# Exploring substitutions in a nanobody against ribosomal protein uL24

The target was the bacterial large ribosomal subunit protein uL24.

Target sequence: MSIPRIKKGDTVAAIAGVNAGKSGKVLQVVPAKGRVLVEGVNLGKKTLRKTQDTPQGGIVEKEKPMALSNVLLYCPECKKGVRTGRAQDGERRTRKCKSCGHAFDS

Starting nanobody sequence: EVQLVESGGGLVQPGGSLRLSCVGSGRDGRWDDFGWYRQAPGQEPEFLARIVPNVKKNYADSVKGRFTISRDLAKSTVYLQMDYLKPEDTAVYYCNAIMVTAKVNAWGQGTQVTVSS

Predicted structure:
Amino acid sequence: MSIPRIKKGDTVAAIAGVNAGKSGKVLQVVPAKGRVLVEGVNLGKKTLRKTQDTPQGGIVEKEKPMALSNVLLYCPECKKGVRTGRAQDGERRTRKCKSCGHAFDS
Amino acid sequence: EVQLVESGGGLVQPGGSLRLSCVGSGRDGRWDDFGWYRQAPGQEPEFLARIVPNVKKNYADSVKGRFTISRDLAKSTVYLQMDYLKPEDTAVYYCNAIMVTAKVNAWGQGTQVTVSS
Repeated sequence: MSIPRIKKGDTVAAIAGVNAGKSGKVLQVVPAKGRVLVEGVNLGKKTLRKTQDTPQGGIVEKEKPMALSNVLLYCPECKKGVRTGRAQDGERRTRKCKSCGHAFDS
Repeated sequence: EVQLVESGGGLVQPGGSLRLSCVGSGRDGRWDDFGWYRQAPGQEPEFLARIVPNVKKNYADSVKGRFTISRDLAKSTVYLQMDYLKPEDTAVYYCNAIMVTAKVNAWGQGTQVTVSS
């Protein structure tokens, strides 16, 4: 039984594009479509109603879904996105940092 | 083709309550992230609340304890229950929804809430 590389609740780091170096918590993953929603990452802008007191309008930043291939699991010990291996912990498999051995599924 | 419709706004006295609704249509209503925002005259937009299934609900400090976000999966609807309303809560309220499977980040047109003594 394999476990997913990235799952909801993980902290991930973006590794490519304009979001490279940003990290955040995974809000949702759709593996079949190769998409992920990461809190605070890949922000798009939305302009809300202009008023006489705010003629420029207001701008809200909200996450846009991004490619799952553009993120890696964030290792708090290495302080960066890392590749992971798998380890057996009793009857379950866990994800481990390939650089330092940090266990992500405690 | 994805549409969000807010409703439930109106005029209410200070201390009163309102329940806002946001109904999503178009793509079967399997939304992954819902949020509520507001913009008062002369103010920047303000985040209020977010709900993502299996992740803790988040609230802005200004509304924590007074506002409650909830979801009715059967109706593809998200609610914002607003209690102990104050004149400072007067604003246009917007809902936002994200469907990751379709790469959709949708916004409603807004509903006016006025709290007036």

All structures and binding effects described here are computed predictions that only experiments could confirm.

## Round 1

The nanobody received V55→G, I98→L and N105→D. In CDR2, V55 had grazed target K25 and L27. In CDR3, I98 had rested against target L37, K62 and P65, while N105 hydrogen-bonded to the backbone of target E63.

The variant ranked far lower than the starting design, and no reliable binding pose emerged. Leucine's different branching or aspartate's inability to donate a side-chain hydrogen bond may have mattered, but the effects could not be separated.

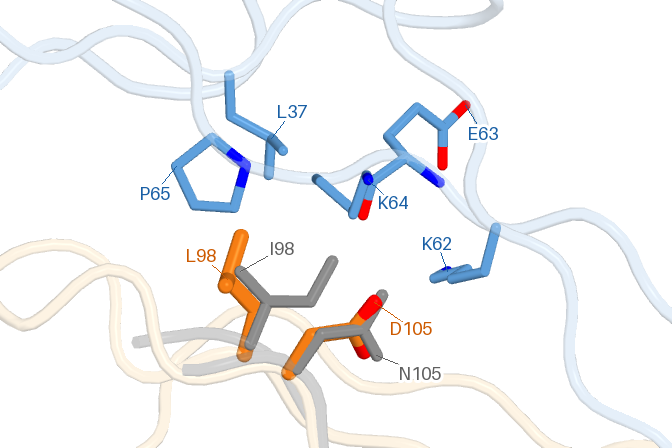
I98→L and N105→D overlaid on the earlier pose near target L37, K62, E63 and P65, with old side chains gray, new ones orange and target residues blue. The close-ups each come from a single predicted structure, whose polar contacts are dashed; a bond that most other predictions lack is treated as absent in the text.

## Round 2

K56→D in CDR2 accompanied V100→I and T101→A in CDR3. K56 had lacked a steady partner, V100 had nestled among target Q28, V30, R35, L37 and P65, and T101 had touched target V30.

The ranking was essentially unchanged, so the starting design was retained. I100 kept valine's partners, and the backbones of I100 and A101 hydrogen-bonded to target R35. Nanobody N96 gained a hydrogen bond to target K62, while the framework reached target T54 but lost contacts with target R49. These gains and losses may have cancelled out.

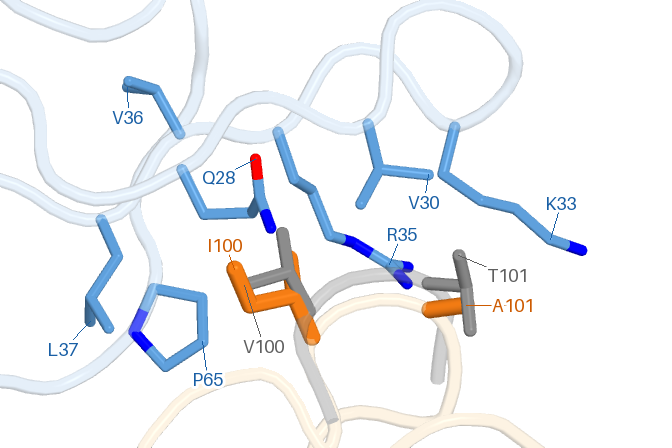
V100→I and T101→A beside target Q28, V30, R35, L37 and P65.

## Round 3

This round combined D32→N, V52→D and K103→N. D32, in CDR1, had hydrogen-bonded to target Q28, and V52, in CDR2, had brushed target L27. K103, in CDR3, had lain against target P65 and the similarly charged R35.

The combination was predicted to destabilize the complex severely, and the nanobody could not be placed with confidence. Any relief of repulsion near target R35 was perhaps outweighed by changes at the other sites.

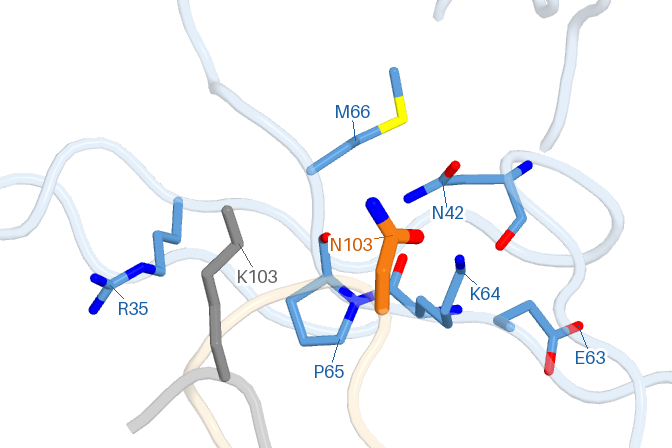
K103→N overlaid on the earlier pose near target R35 and P65.

## Round 4

D32→N, K56→D and V100→I were tried together. D32 had bonded to target Q28, V100 had occupied the patch around target V30 and L37, and K56 had made no lasting contact.

This design ranked far below the best design so far, with no dependable pose. It differed from the round 2 variant only in carrying N32 and retaining T101, suggesting that one or both differences mattered.

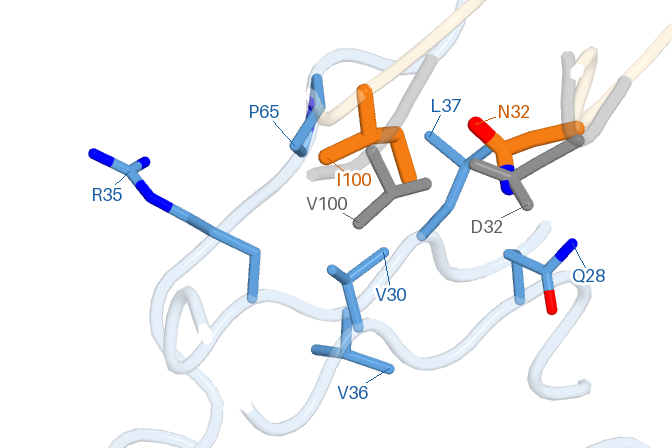
V100→I and D32→N with target Q28, V30, R35 and L37.

## Round 5

V100→I was made alone, adding one carbon to a side chain surrounded by target Q28, V30, R35, L37 and P65.

The ranking fell steeply, and the new contacts could not be established. The site may fit valine closely, but simple crowding is an incomplete explanation, because isoleucine was tolerated in round 2. The accompanying substitutions there apparently compensated for it.

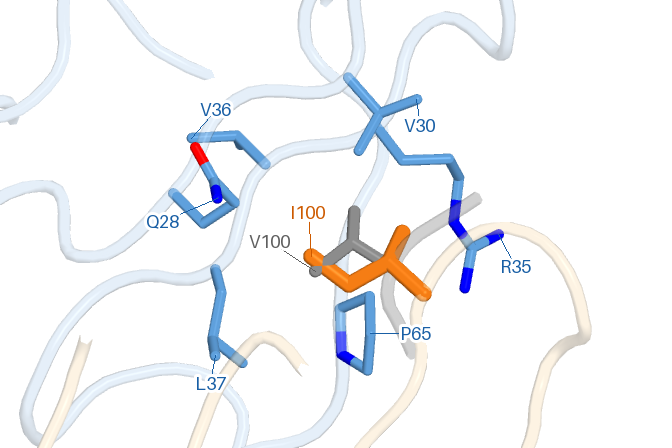
V100→I among target Q28, V30, R35, L37 and P65.

## Round 6

Next came D32→N, V52→D and V100→I, one in each CDR. The original residues had met target Q28, the edge of target L27 and the patch around target V30, respectively.

Strong destabilization was predicted, without a trustworthy pose. V100→I alone had been enough for a large drop, so this result said little about its companions.

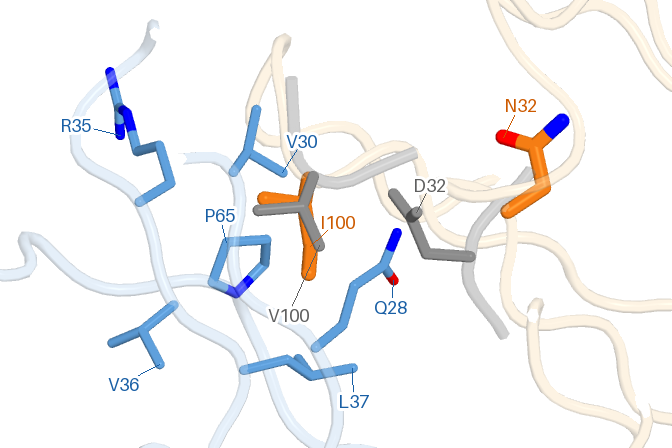
V100→I and D32→N near target Q28, V30, L37 and P65.

## Round 7

V52→D was tested by itself, replacing a CDR2 valine that had only skimmed target L27.

It ranked much lower than the best design so far, and its binding geometry was uncertain. A carboxylate beside leucine would probably lose surrounding water without gaining a polar partner. Even a light contact can therefore restrict the chemistry a position accepts.

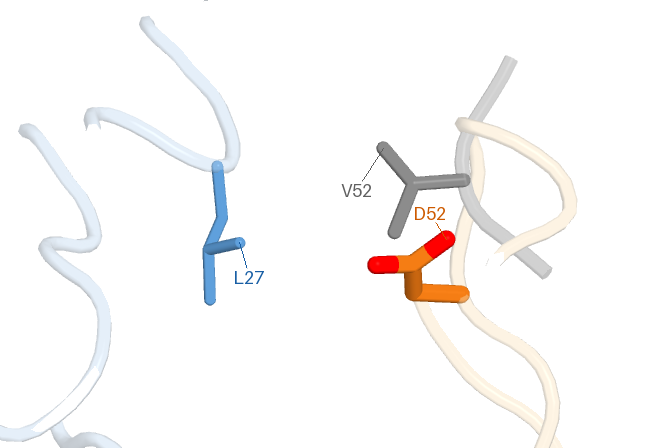
V52→D next to target L27.

## Round 8

V52→F and N54→F in CDR2 were joined by N96→G in CDR3. V52 and N54 had made glancing contact with target L27 and K8, respectively, while N96 had pressed against target K62.

Together they were predicted to destabilize the complex greatly, and no clear pose was found. The aromatic rings may have been too bulky, or glycine may have loosened the base of CDR3.

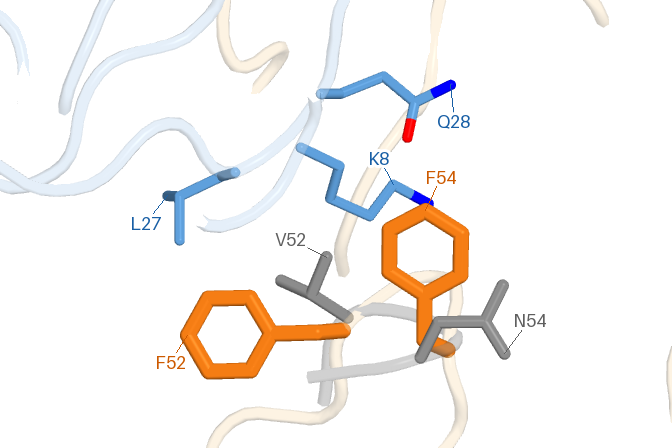
N54→F and V52→F overlaid on the earlier pose near target K8, L27 and Q28.

## Round 9

The substitutions were D32→N, I98→Y and N105→D. D32 and N105 had hydrogen-bonded to target Q28 and the target E63 backbone, respectively, and I98 had sat against target L37, K62 and P65.

The variant ranked far lower, leaving its contacts unresolved. Tyrosine might have overfilled the isoleucine site, and D105 might have been repelled by target E63, though neither was tested alone.

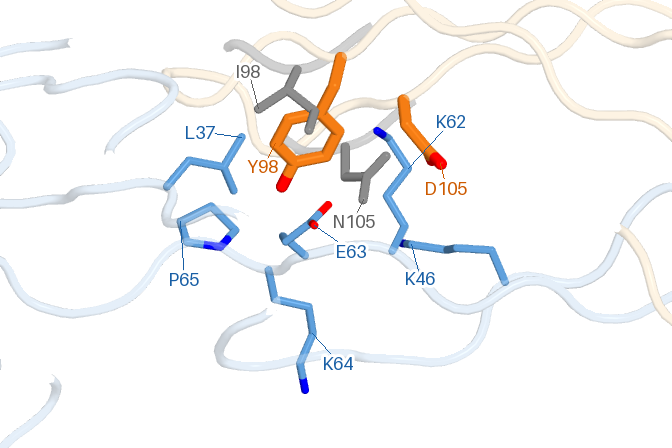
I98→Y and N105→D with target L37, K62, E63 and P65.

## Round 10

The same positions received D32→K, I98→K and N105→Q. Their original side chains had engaged target Q28, the target's L37, K62 and P65 surface, and its E63 backbone, respectively.

A large loss of stability was predicted, and the modelled pose was unreliable. One plausible cause was K98, which would bring positive charge to a largely nonpolar site beside target K62. The other changes could also have disturbed hydrogen bonds.

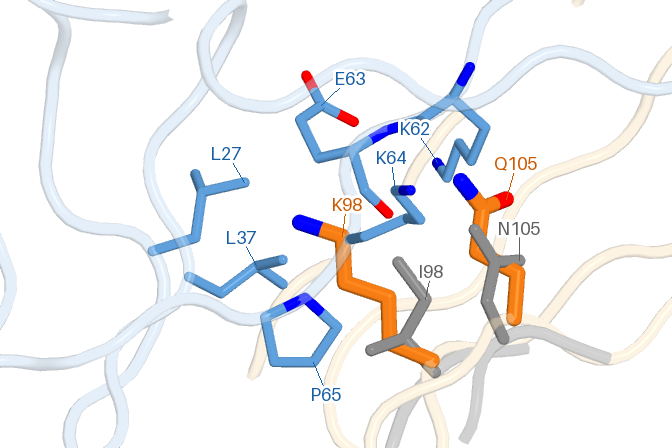
N105→Q and I98→K overlaid on the earlier pose near target L37, K62, E63 and P65.

## Round 11

D32→L alone replaced the CDR1 aspartate that had both touched and hydrogen-bonded to target Q28.

The design ranked far beneath the best design so far and lacked a convincing pose. Leucine has a broadly similar branched shape but no side-chain hydrogen-bonding groups, so aspartate's polarity or charge probably mattered here.

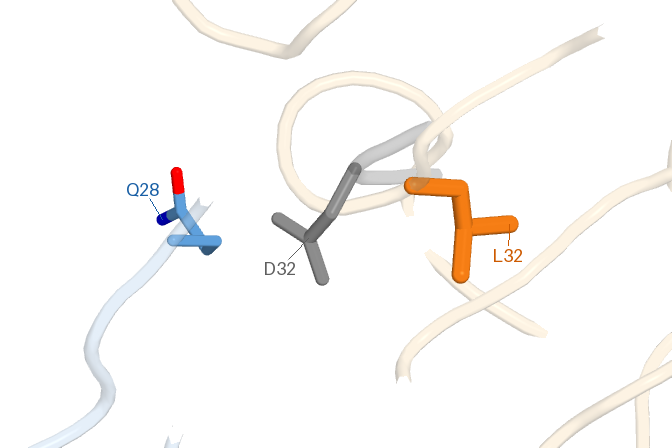
D32→L overlaid on the earlier pose beside target Q28.

## Round 12

D32→T, R50→W and V100→W were introduced together. R50, in CDR2, had formed a salt bridge with target E63 while lying near the positive target K62. D32 had bonded to target Q28, and V100 had contacted the adjoining patch.

These substitutions were predicted to be strongly destabilizing. With no secure pose, the cause stayed uncertain, but losing the salt bridge and forcing tryptophan into a valine-sized space were both plausible costs.

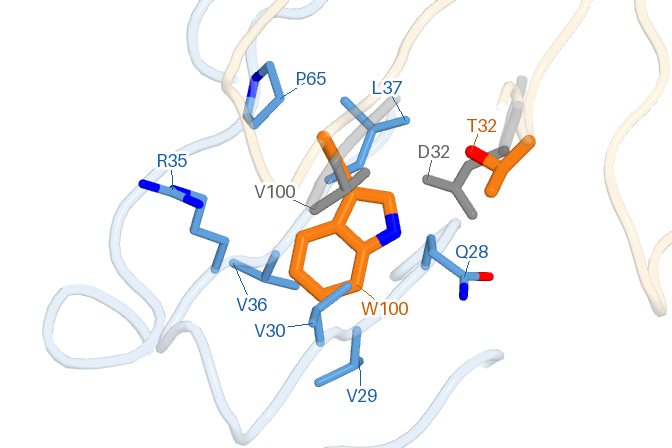
V100→W and D32→T overlaid on the earlier pose near target Q28, V30, R35 and L37.

## Round 13

This variant carried D32→N, R50→M and V55→Y. Previously, D32 had bonded to target Q28, R50 had paired with target E63, and V55 had lightly touched target K25 and L27.

It ranked much lower, and its placement was doubtful. Methionine would remove repulsion from target K62 but also the attraction to target E63, possibly a poor trade, although the other substitutions could equally have been responsible.

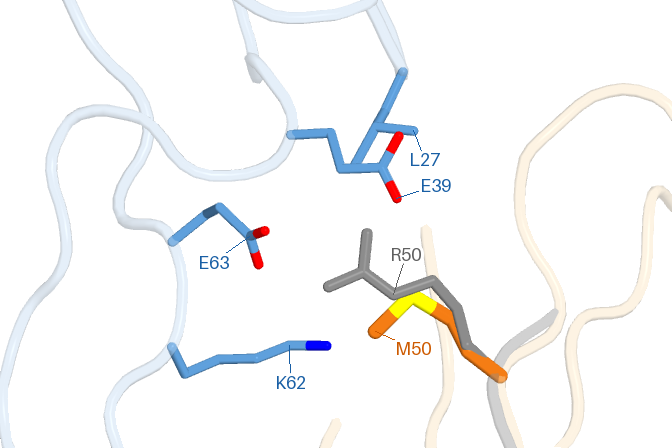
R50→M overlaid on the earlier pose near target K62 and E63.

## Round 14

V55→T exchanged a methyl group for a hydroxyl at the CDR2 position that had grazed target K25 and L27.

The predicted destabilization was large, and no dependable pose remained. A preference for nonpolar surface near target L27 is possible, but such faint contacts did not explain the size of the drop.

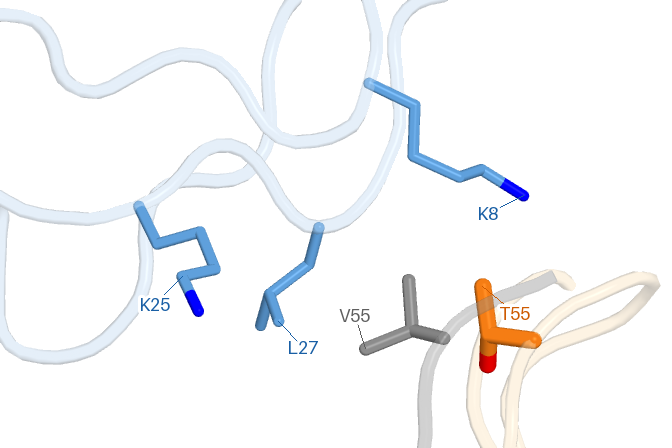
V55→T beside target K8, K25 and L27.

## Round 15

N54→D in CDR2 was combined with A102→E and K103→N in CDR3. N54 had brushed target K8, A102 had lacked a regular partner, and K103 had rested on target P65 and R35, close to the latter's positive charge.

The variant ranked higher and became the best design so far, carrying all three substitutions forward. D54 remained just within reach of target K8, E102 skimmed target K33 and R35, and N103 still lay against R35. Nanobody K56 gained a salt bridge to target E39, and V55 settled against target K25, although framework contacts with target R49 and K62 were lost.

Each substitution made the nanobody less positive near positive target residues, so better charge matching was a likely reason. None could be credited individually.

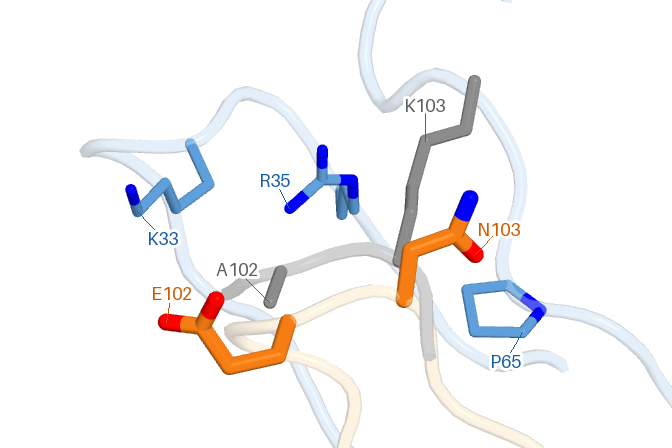
K103→N and A102→E with target K33, R35 and P65.

## Round 16

On the updated design, N96→W replaced the CDR3 asparagine that had leaned on target K62 and hydrogen-bonded to it.

The ranking dropped sharply, with no credible pose, and N96 was kept. Tryptophan lacks asparagine's hydrogen-bond-accepting side-chain oxygen, and its large ring may also have crowded the target lysine.

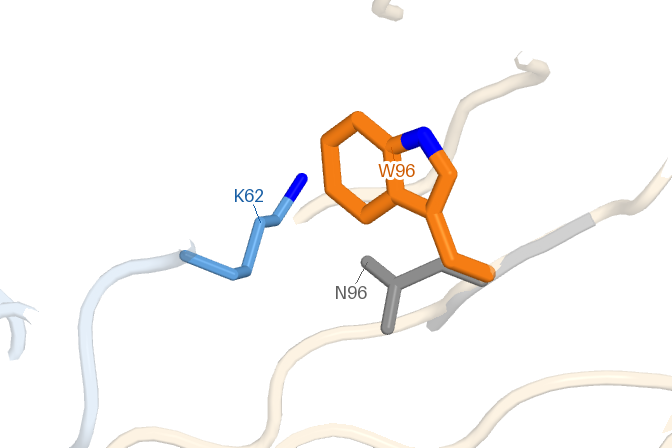
N96→W overlaid on the earlier pose beside target K62.

## Round 17

T101→F put an aromatic ring into CDR3. In the best design so far, T101 had touched target K33 and hydrogen-bonded through its own backbone to target R35.

Phenylalanine was predicted to destabilize the complex heavily, and its contacts could not be assigned. Its bulk may have kept the loop from approaching target R35.

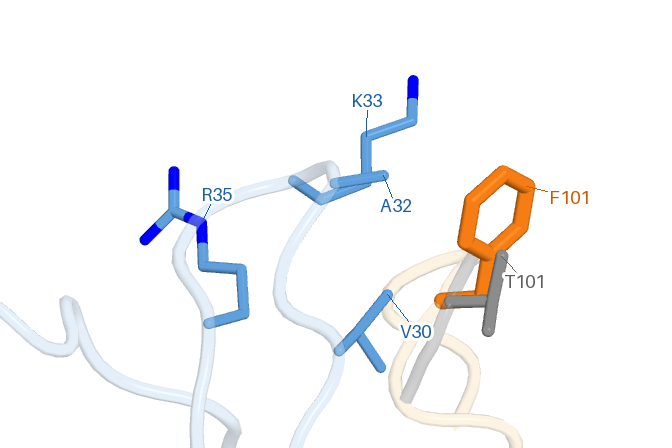
T101→F near target V30, K33 and R35.

## Round 18

T101→A shortened the same threonine, whose side chain had met target K33 while its backbone bonded to target R35.

This substitution was predicted to stabilize the complex and was kept. A101 preserved the backbone hydrogen bond and rested on target V30. Nanobody V100 additionally reached target V36, and framework Q39 met target T54. The smaller side chain probably let CDR3 sit closer, which might also explain the tolerance for I100 in round 2.

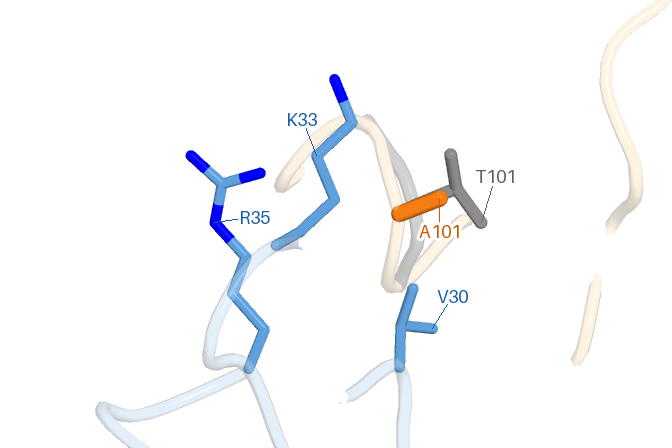
T101→A near target V30, K33 and R35.

## The final design and what the predictions favor

The best design overall carried N54→D, T101→A, A102→E and K103→N. It ranked far higher than the start, and its interface was predicted with moderate confidence.

Final nanobody sequence: EVQLVESGGGLVQPGGSLRLSCVGSGRDGRWDDFGWYRQAPGQEPEFLARIVPDVKKNYADSVKGRFTISRDLAKSTVYLQMDYLKPEDTAVYYCNAIMVAENVNAWGQGTQVTVSS

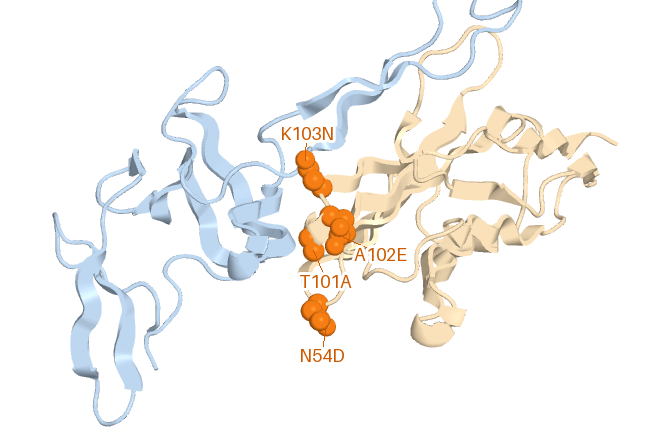
The final complex, with the target pale blue, the nanobody pale orange and side chains that differ from the start as orange spheres.

The predictions favor compact nonpolar CDR3 side chains against the target surface around V30, L37 and P65: isoleucine at 98, valine at 100 and alanine at 101, whose backbone bonds to target R35. Nanobody V52 and V55 cover target L27, while framework Y37, P45, Y94 and W107, never varied here, cover target L48 and V60.

Around these patches, the models favor matched polar partners. Nanobody D32, N96 and N105 hydrogen-bond to target Q28, K62 and the E63 backbone, respectively. Nanobody D33, R50 and K56 form salt bridges with target K62, E63 and E39, in that order. Near target K8, K33 and R35, acidic or neutral residues at nanobody positions 54, 102 and 103 are favored as a group.

The single substitutions argue against bulky aromatics at nanobody positions 96 and 101, leucine at 32, and polar replacements for V52 or V55. Even slightly enlarging V100 is predicted to be risky, with a cost that depends on the accompanying substitutions.